# Mutating a minibinder against a SnoaL-like polyketide cyclase

The target is a SnoaL-like polyketide cyclase from Halobacteria.

Target sequence: MTMDKSMRMMEANKELVKQASFETYTEGNTDVIDELVSDSYVLHDPTSPEAIRGREAFKEHVESIRRAFPDLTTTIEHTAVEGDLVAVQFTVGGTHEGPFPDLDLEPTGETFEMDGMEFDRIEDGQLAETWLVFDSLAFAQQLGAVPDEDSATVH

Starting binder sequence: MSDFDKKVEQLLKIVKDSGLDGLYKHFQKMPEKANKIDDDFLKKAVLKQMKNQIIFQIIIKKR

All structures and binding outcomes here are computer predictions, not laboratory measurements.

1. The first mutation, D39N, gave weaker predicted binding than the starting design. From the loop between binder helices 2 and 3, D39 had hydrogen-bonded to target H78. The asparagine lost that bond and only grazed target A80, which suggests that the charged carboxylate was the better partner for the histidine. D39 stayed.

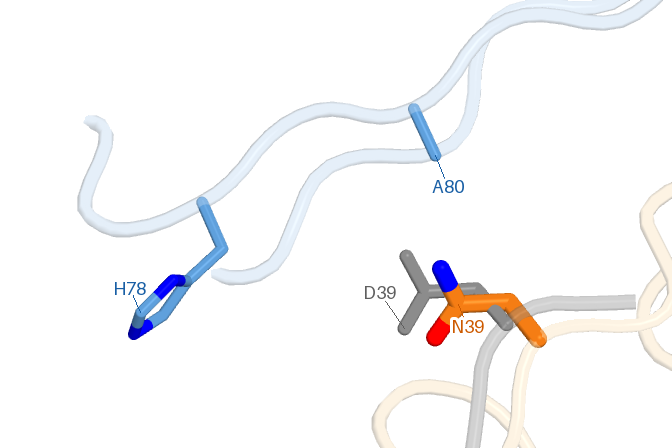
D39N beside target H78 and A80, with the old side chain in gray, the new one in orange and target residues in blue. Dashes in these pictures mark polar contacts in a single prediction; some don't hold up in repeat predictions, and the text doesn't count them.

2. K33H, in binder helix 2, was predicted to be tolerated. The histidine lay against target L85, F119 and W131, just as the lysine had. On this greasy patch the lysine's hydrocarbon stem probably mattered more than its charge. With nothing gained, the starting design remained the running best.

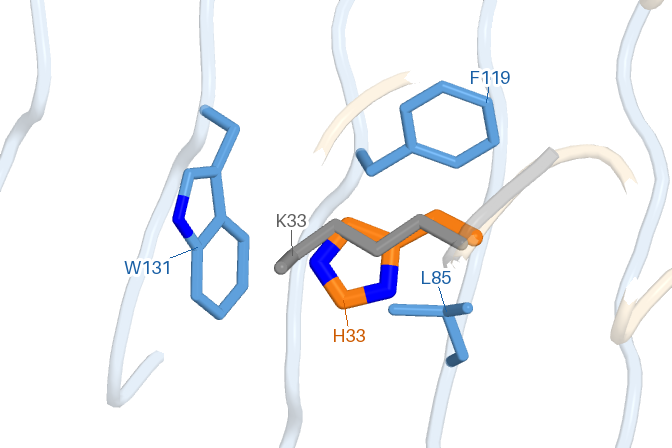
K33H with target L85, F119 and W131.

3. In binder helix 3, Q49K was predicted to be damaging. The glutamine had rested against target D115, V133 and F134 and hydrogen-bonded to the backbone of D135. The lysine shifted toward target G116 and M117, giving up F134 and the hydrogen bond without forming a salt bridge to D115. Despite the nearby acids, a neutral amide seemed to fit better, and Q49 was retained.

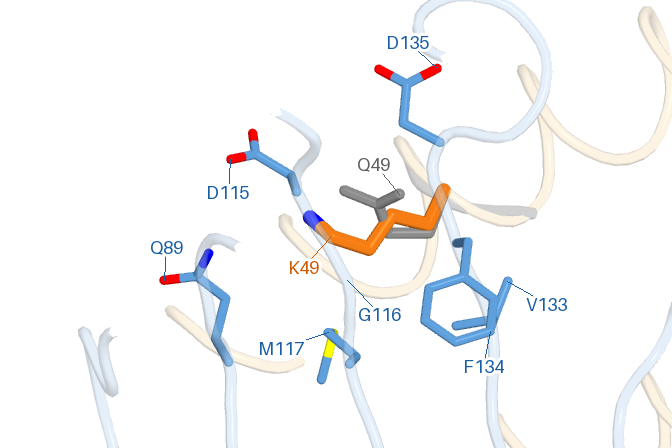
Q49K among target D115, G116, M117, V133, F134 and D135.

4. H26I and M50V, made together, left predicted binding about the same. In binder helix 2, H26 had touched target H44, P46 and W131 and hydrogen-bonded to the L132 backbone. Isoleucine cannot make that side-chain bond, and it settled against target H44, D45 and P46. Position 50, in helix 3, only brushed target V133 with either residue. The separate effects could not be resolved, and neither mutation was kept.

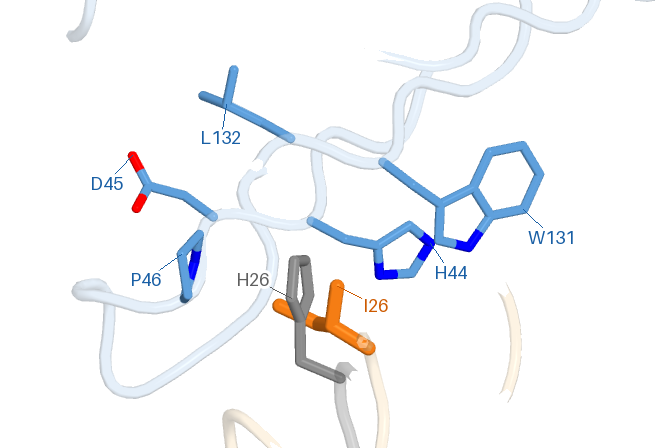
H26I with target H44, D45, P46, W131 and L132.

5. K33L made no appreciable difference to predicted binding. Leucine covered the same target residues, L85, F119 and W131, as lysine and histidine had. The site therefore appeared to accept quite varied side chains, with no extra reward for a purely hydrophobic one. The running best kept K33.

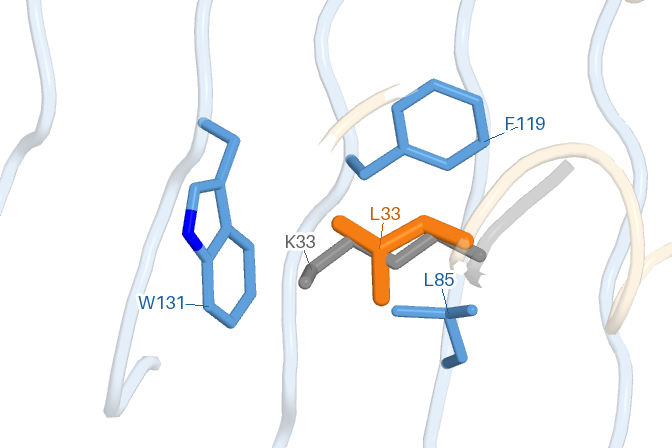
K33L against target L85, F119 and W131.

6. Predicted binding was also essentially unchanged with K29H, a turn earlier in binder helix 2. Both side chains leaned on target W131, and no other contacts changed. A lysine chain and an imidazole ring apparently served equally well against the indole, and the mutation was set aside.

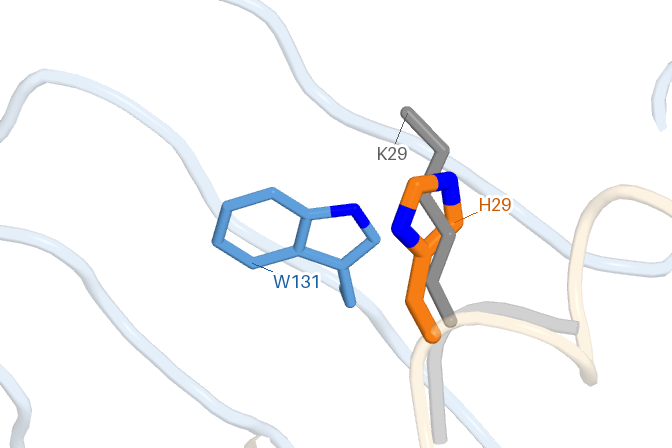
K29H next to target W131.

7. With F56Y, in binder helix 3, predicted binding was stronger. The phenylalanine had lain across target S136, L137, A140 and V146, and the tyrosine kept the first three, a helical surface well suited to a flat ring. Its hydroxyl made no new hydrogen bond to the target, so the contacts did not explain the gain. This design became the running best.

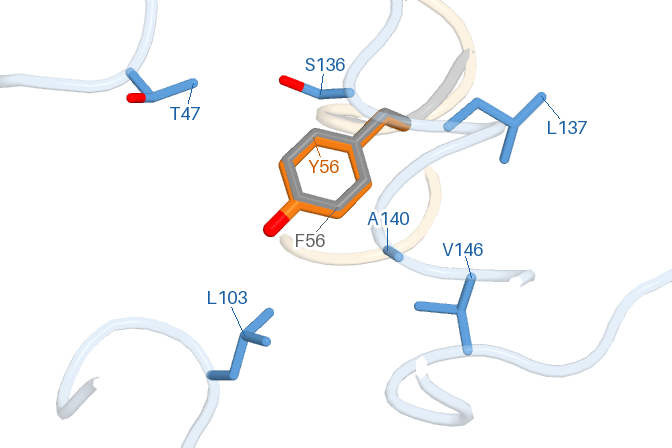
F56Y with target T47, L103, S136, L137, A140 and V146.

8. The charge reversal K29E was predicted to be tolerated. Glutamate stayed against target W131 and added a hydrogen bond to it, yet brought no net advantage. Since lysine, histidine and glutamate all fared alike, charge probably counted for little at this binder position. K29 stayed.

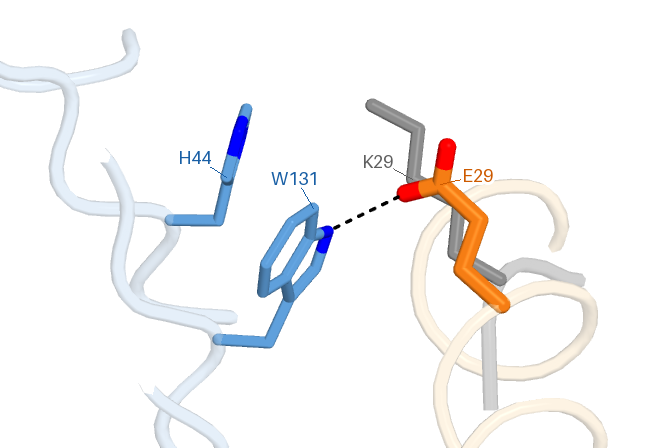
K29E near target H44 and W131.

9. Q57W, in binder helix 3, left predicted binding level with the running best. The glutamine's hydrogen bond to the backbone of target P46 gave way to tryptophan packing against target T47. The added surface may have roughly paid for the lost polar contact, and the mutation was not carried forward.

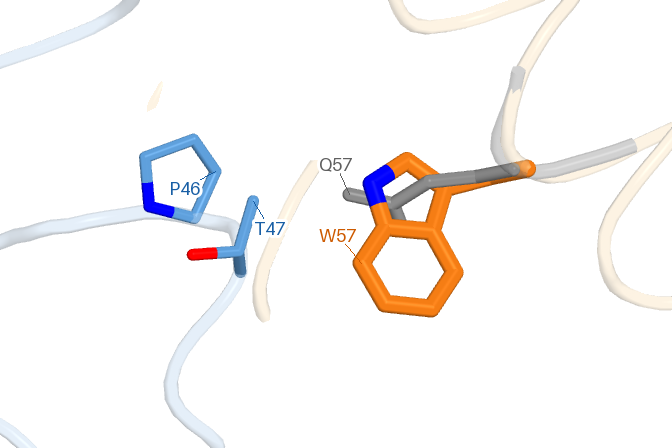
Q57W beside target P46 and T47.

10. For Q53Y, a turn earlier in the same helix, the prediction was again neutral. The glutamine had touched target P46 and hydrogen-bonded to S136 and the F134 backbone. Tyrosine bonded instead to the backbone of target P46 and T47, while contacting those residues, V133 and S136. One set of polar partners seemed to have been traded for another of similar worth, and Q53 remained.

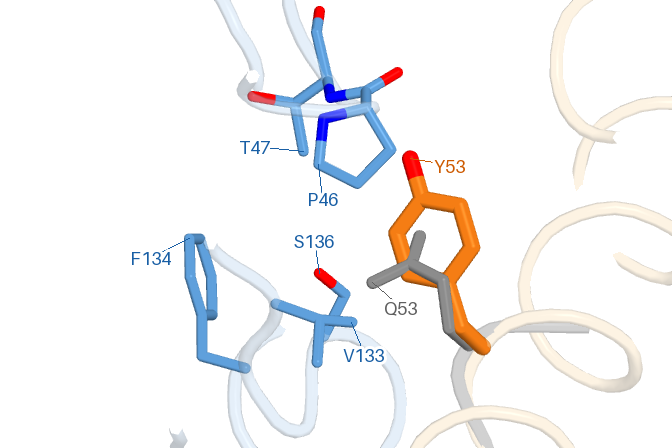
Q53Y among target P46, T47, V133, F134 and S136.

11. A34F, in binder helix 2, weakened predicted binding. The alanine had only skimmed target F119, whereas the phenylalanine pressed against both M117 and F119. Meanwhile binder M30, K33 and K36 lost contact with target W131, L85 and E82, respectively. The ring may have been too bulky for the gap and nudged its own helix out of place. A34 was retained.

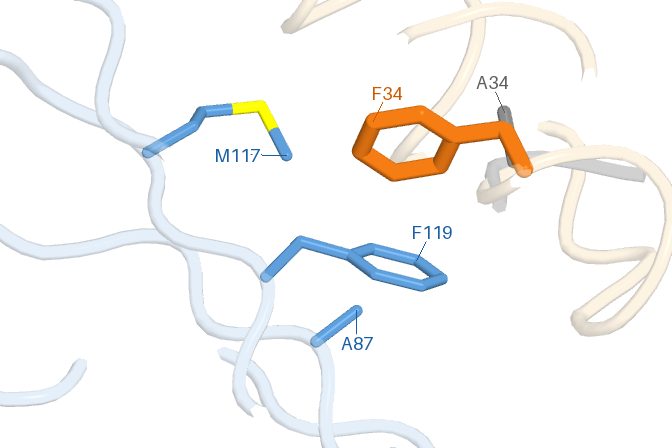
A34F with target A87, M117 and F119.

12. L42F, in binder helix 3, was predicted to be advantageous. The leucine had touched target H78 and M117. Phenylalanine left M117 but spread over two target strands, reaching H78, T79, A80, A87, V88 and Q89. The small alanines at target positions 80 and 87 probably left a hollow that the ring filled better than leucine. L42F joined F56Y in the running best.

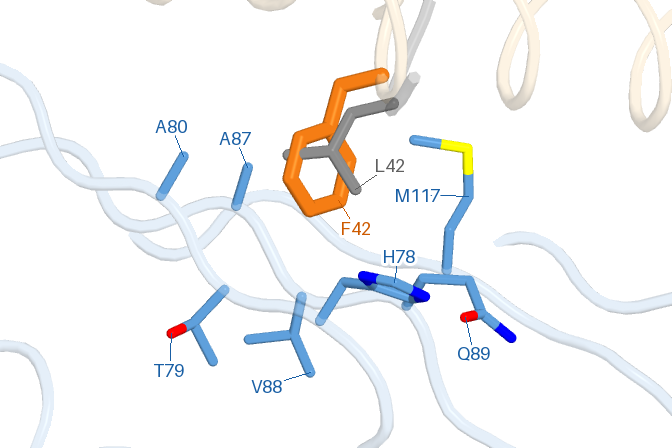
L42F with target H78, T79, A80, A87, V88, Q89 and M117.

13. The reversion Y56F had little effect on predicted binding in this new background. Phenylalanine held the same contacts with target S136, L137 and A140 and also reached L103. The tyrosine's advantage in round 7 was thus not reproduced, which argued against an essential role for its hydroxyl. The running best kept Y56.

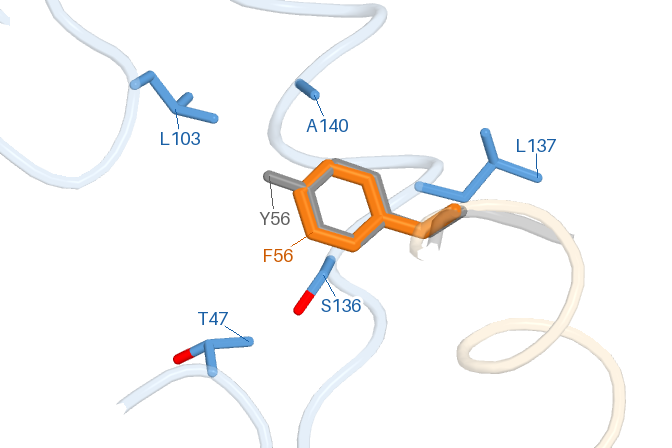
Y56F with target T47, L103, S136, L137 and A140.

14. Near the end of binder helix 3, I59L was predicted to be tolerated. Isoleucine had rested on target V146, while the differently branched leucine made only glancing contact with target L137. The V146 contact therefore looked peripheral. I59 stayed.

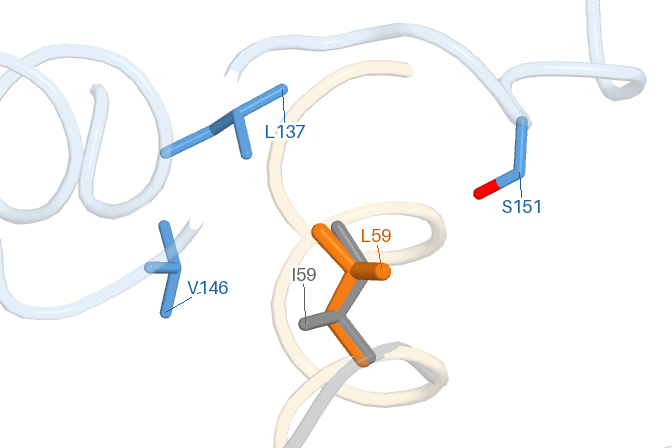
I59L near target L137, V146 and S151.

15. Combining P31A and V46L produced stronger predicted binding. Position 31, in binder helix 2, made no consistent contact with the target as either residue. In helix 3, V46 had touched target M117 and F119, and the leucine kept only M117. Further along, binder Q49 gained a hydrogen bond to the target D115 backbone, and Q53 reached target V133. Alanine and leucine generally favor helices more than proline and valine do, so the pair may have improved how the helices sat, though neither could be credited alone. Both entered the running best.

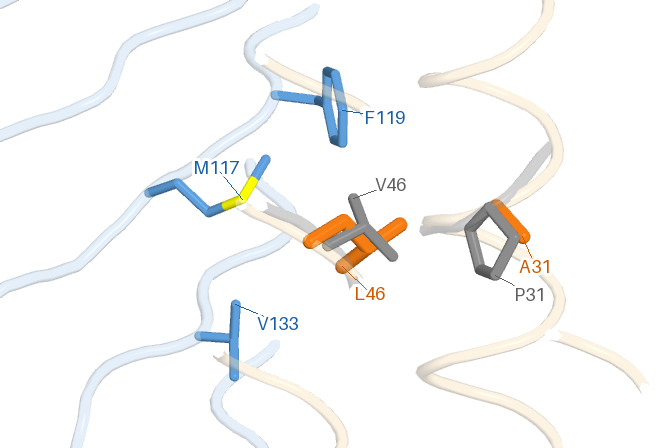
V46L, made together with P31A, with target M117, F119 and V133.

16. Q49N with R63Q left predicted binding much as it was. The shorter amide at 49 lost target M117 but still touched V133 and F134 and hydrogen-bonded to D115 and the D135 backbone, preserving the D135 bond that lysine had lost. At the binder's C-terminus, R63 had bonded to the backbone of target A145 and lain against P147, whereas glutamine only grazed that loop. That contact may have been dispensable, although the pairing could have hidden offsetting effects. Neither mutation was kept.

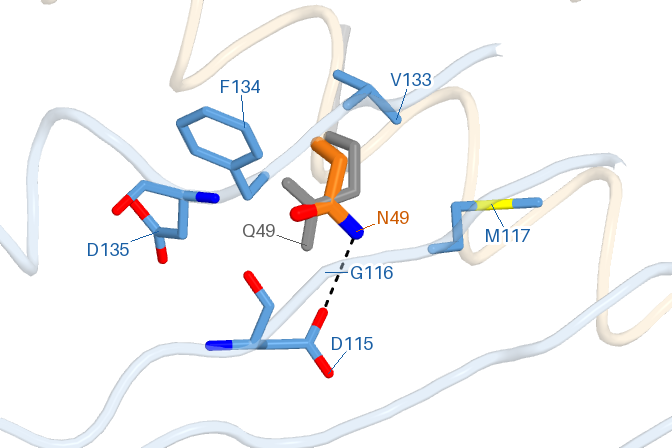
Q49N with target D115, G116, M117, V133, F134 and D135.

The best design overall came from round 15 and carried P31A, L42F, V46L and F56Y. Its interface was modelled with confidence, and its predicted binding was far stronger than that of the starting design.

Final binder sequence: MSDFDKKVEQLLKIVKDSGLDGLYKHFQKMAEKANKIDDDFFKKALLKQMKNQIIYQIIIKKR

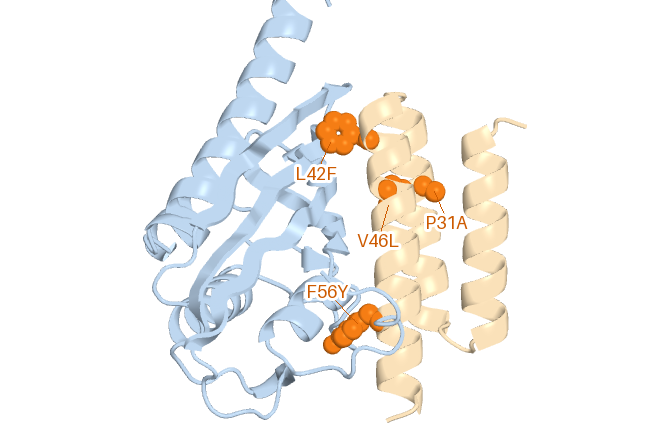
The final complex, with the target in pale blue, the binder in pale orange and the side chains that differ from the start as orange spheres.

Taken together, the predictions favored two binder helices covering the target's largely hydrophobic strands. Binder M30, K33 and I37 lay over the patch around target L85, F119 and W131, with position 33 accepting lysine, histidine or leucine. The clearest packing gain came from phenylalanine at binder position 42, over target A80 and A87. Either aromatic ring tried at 56 covered target S136, L137 and A140, with tyrosine ahead in only one of two comparisons. Alanine at 31 and leucine at 46 were favored as a pair.

Among the polar contacts, the predictions favored an aspartate at binder position 39, near target H78, and an amide at 49 that could reach the target D135 backbone. Binder K36 and K48 formed salt bridges with target D84 and D115, though these were never tested directly. Binder positions 29, 53, 57 and 59 tolerated the alternatives tried. The mutations to avoid, on these predictions, were neutralizing D39 to asparagine, putting lysine at 49, and crowding a phenylalanine into position 34, where a small side chain fared better.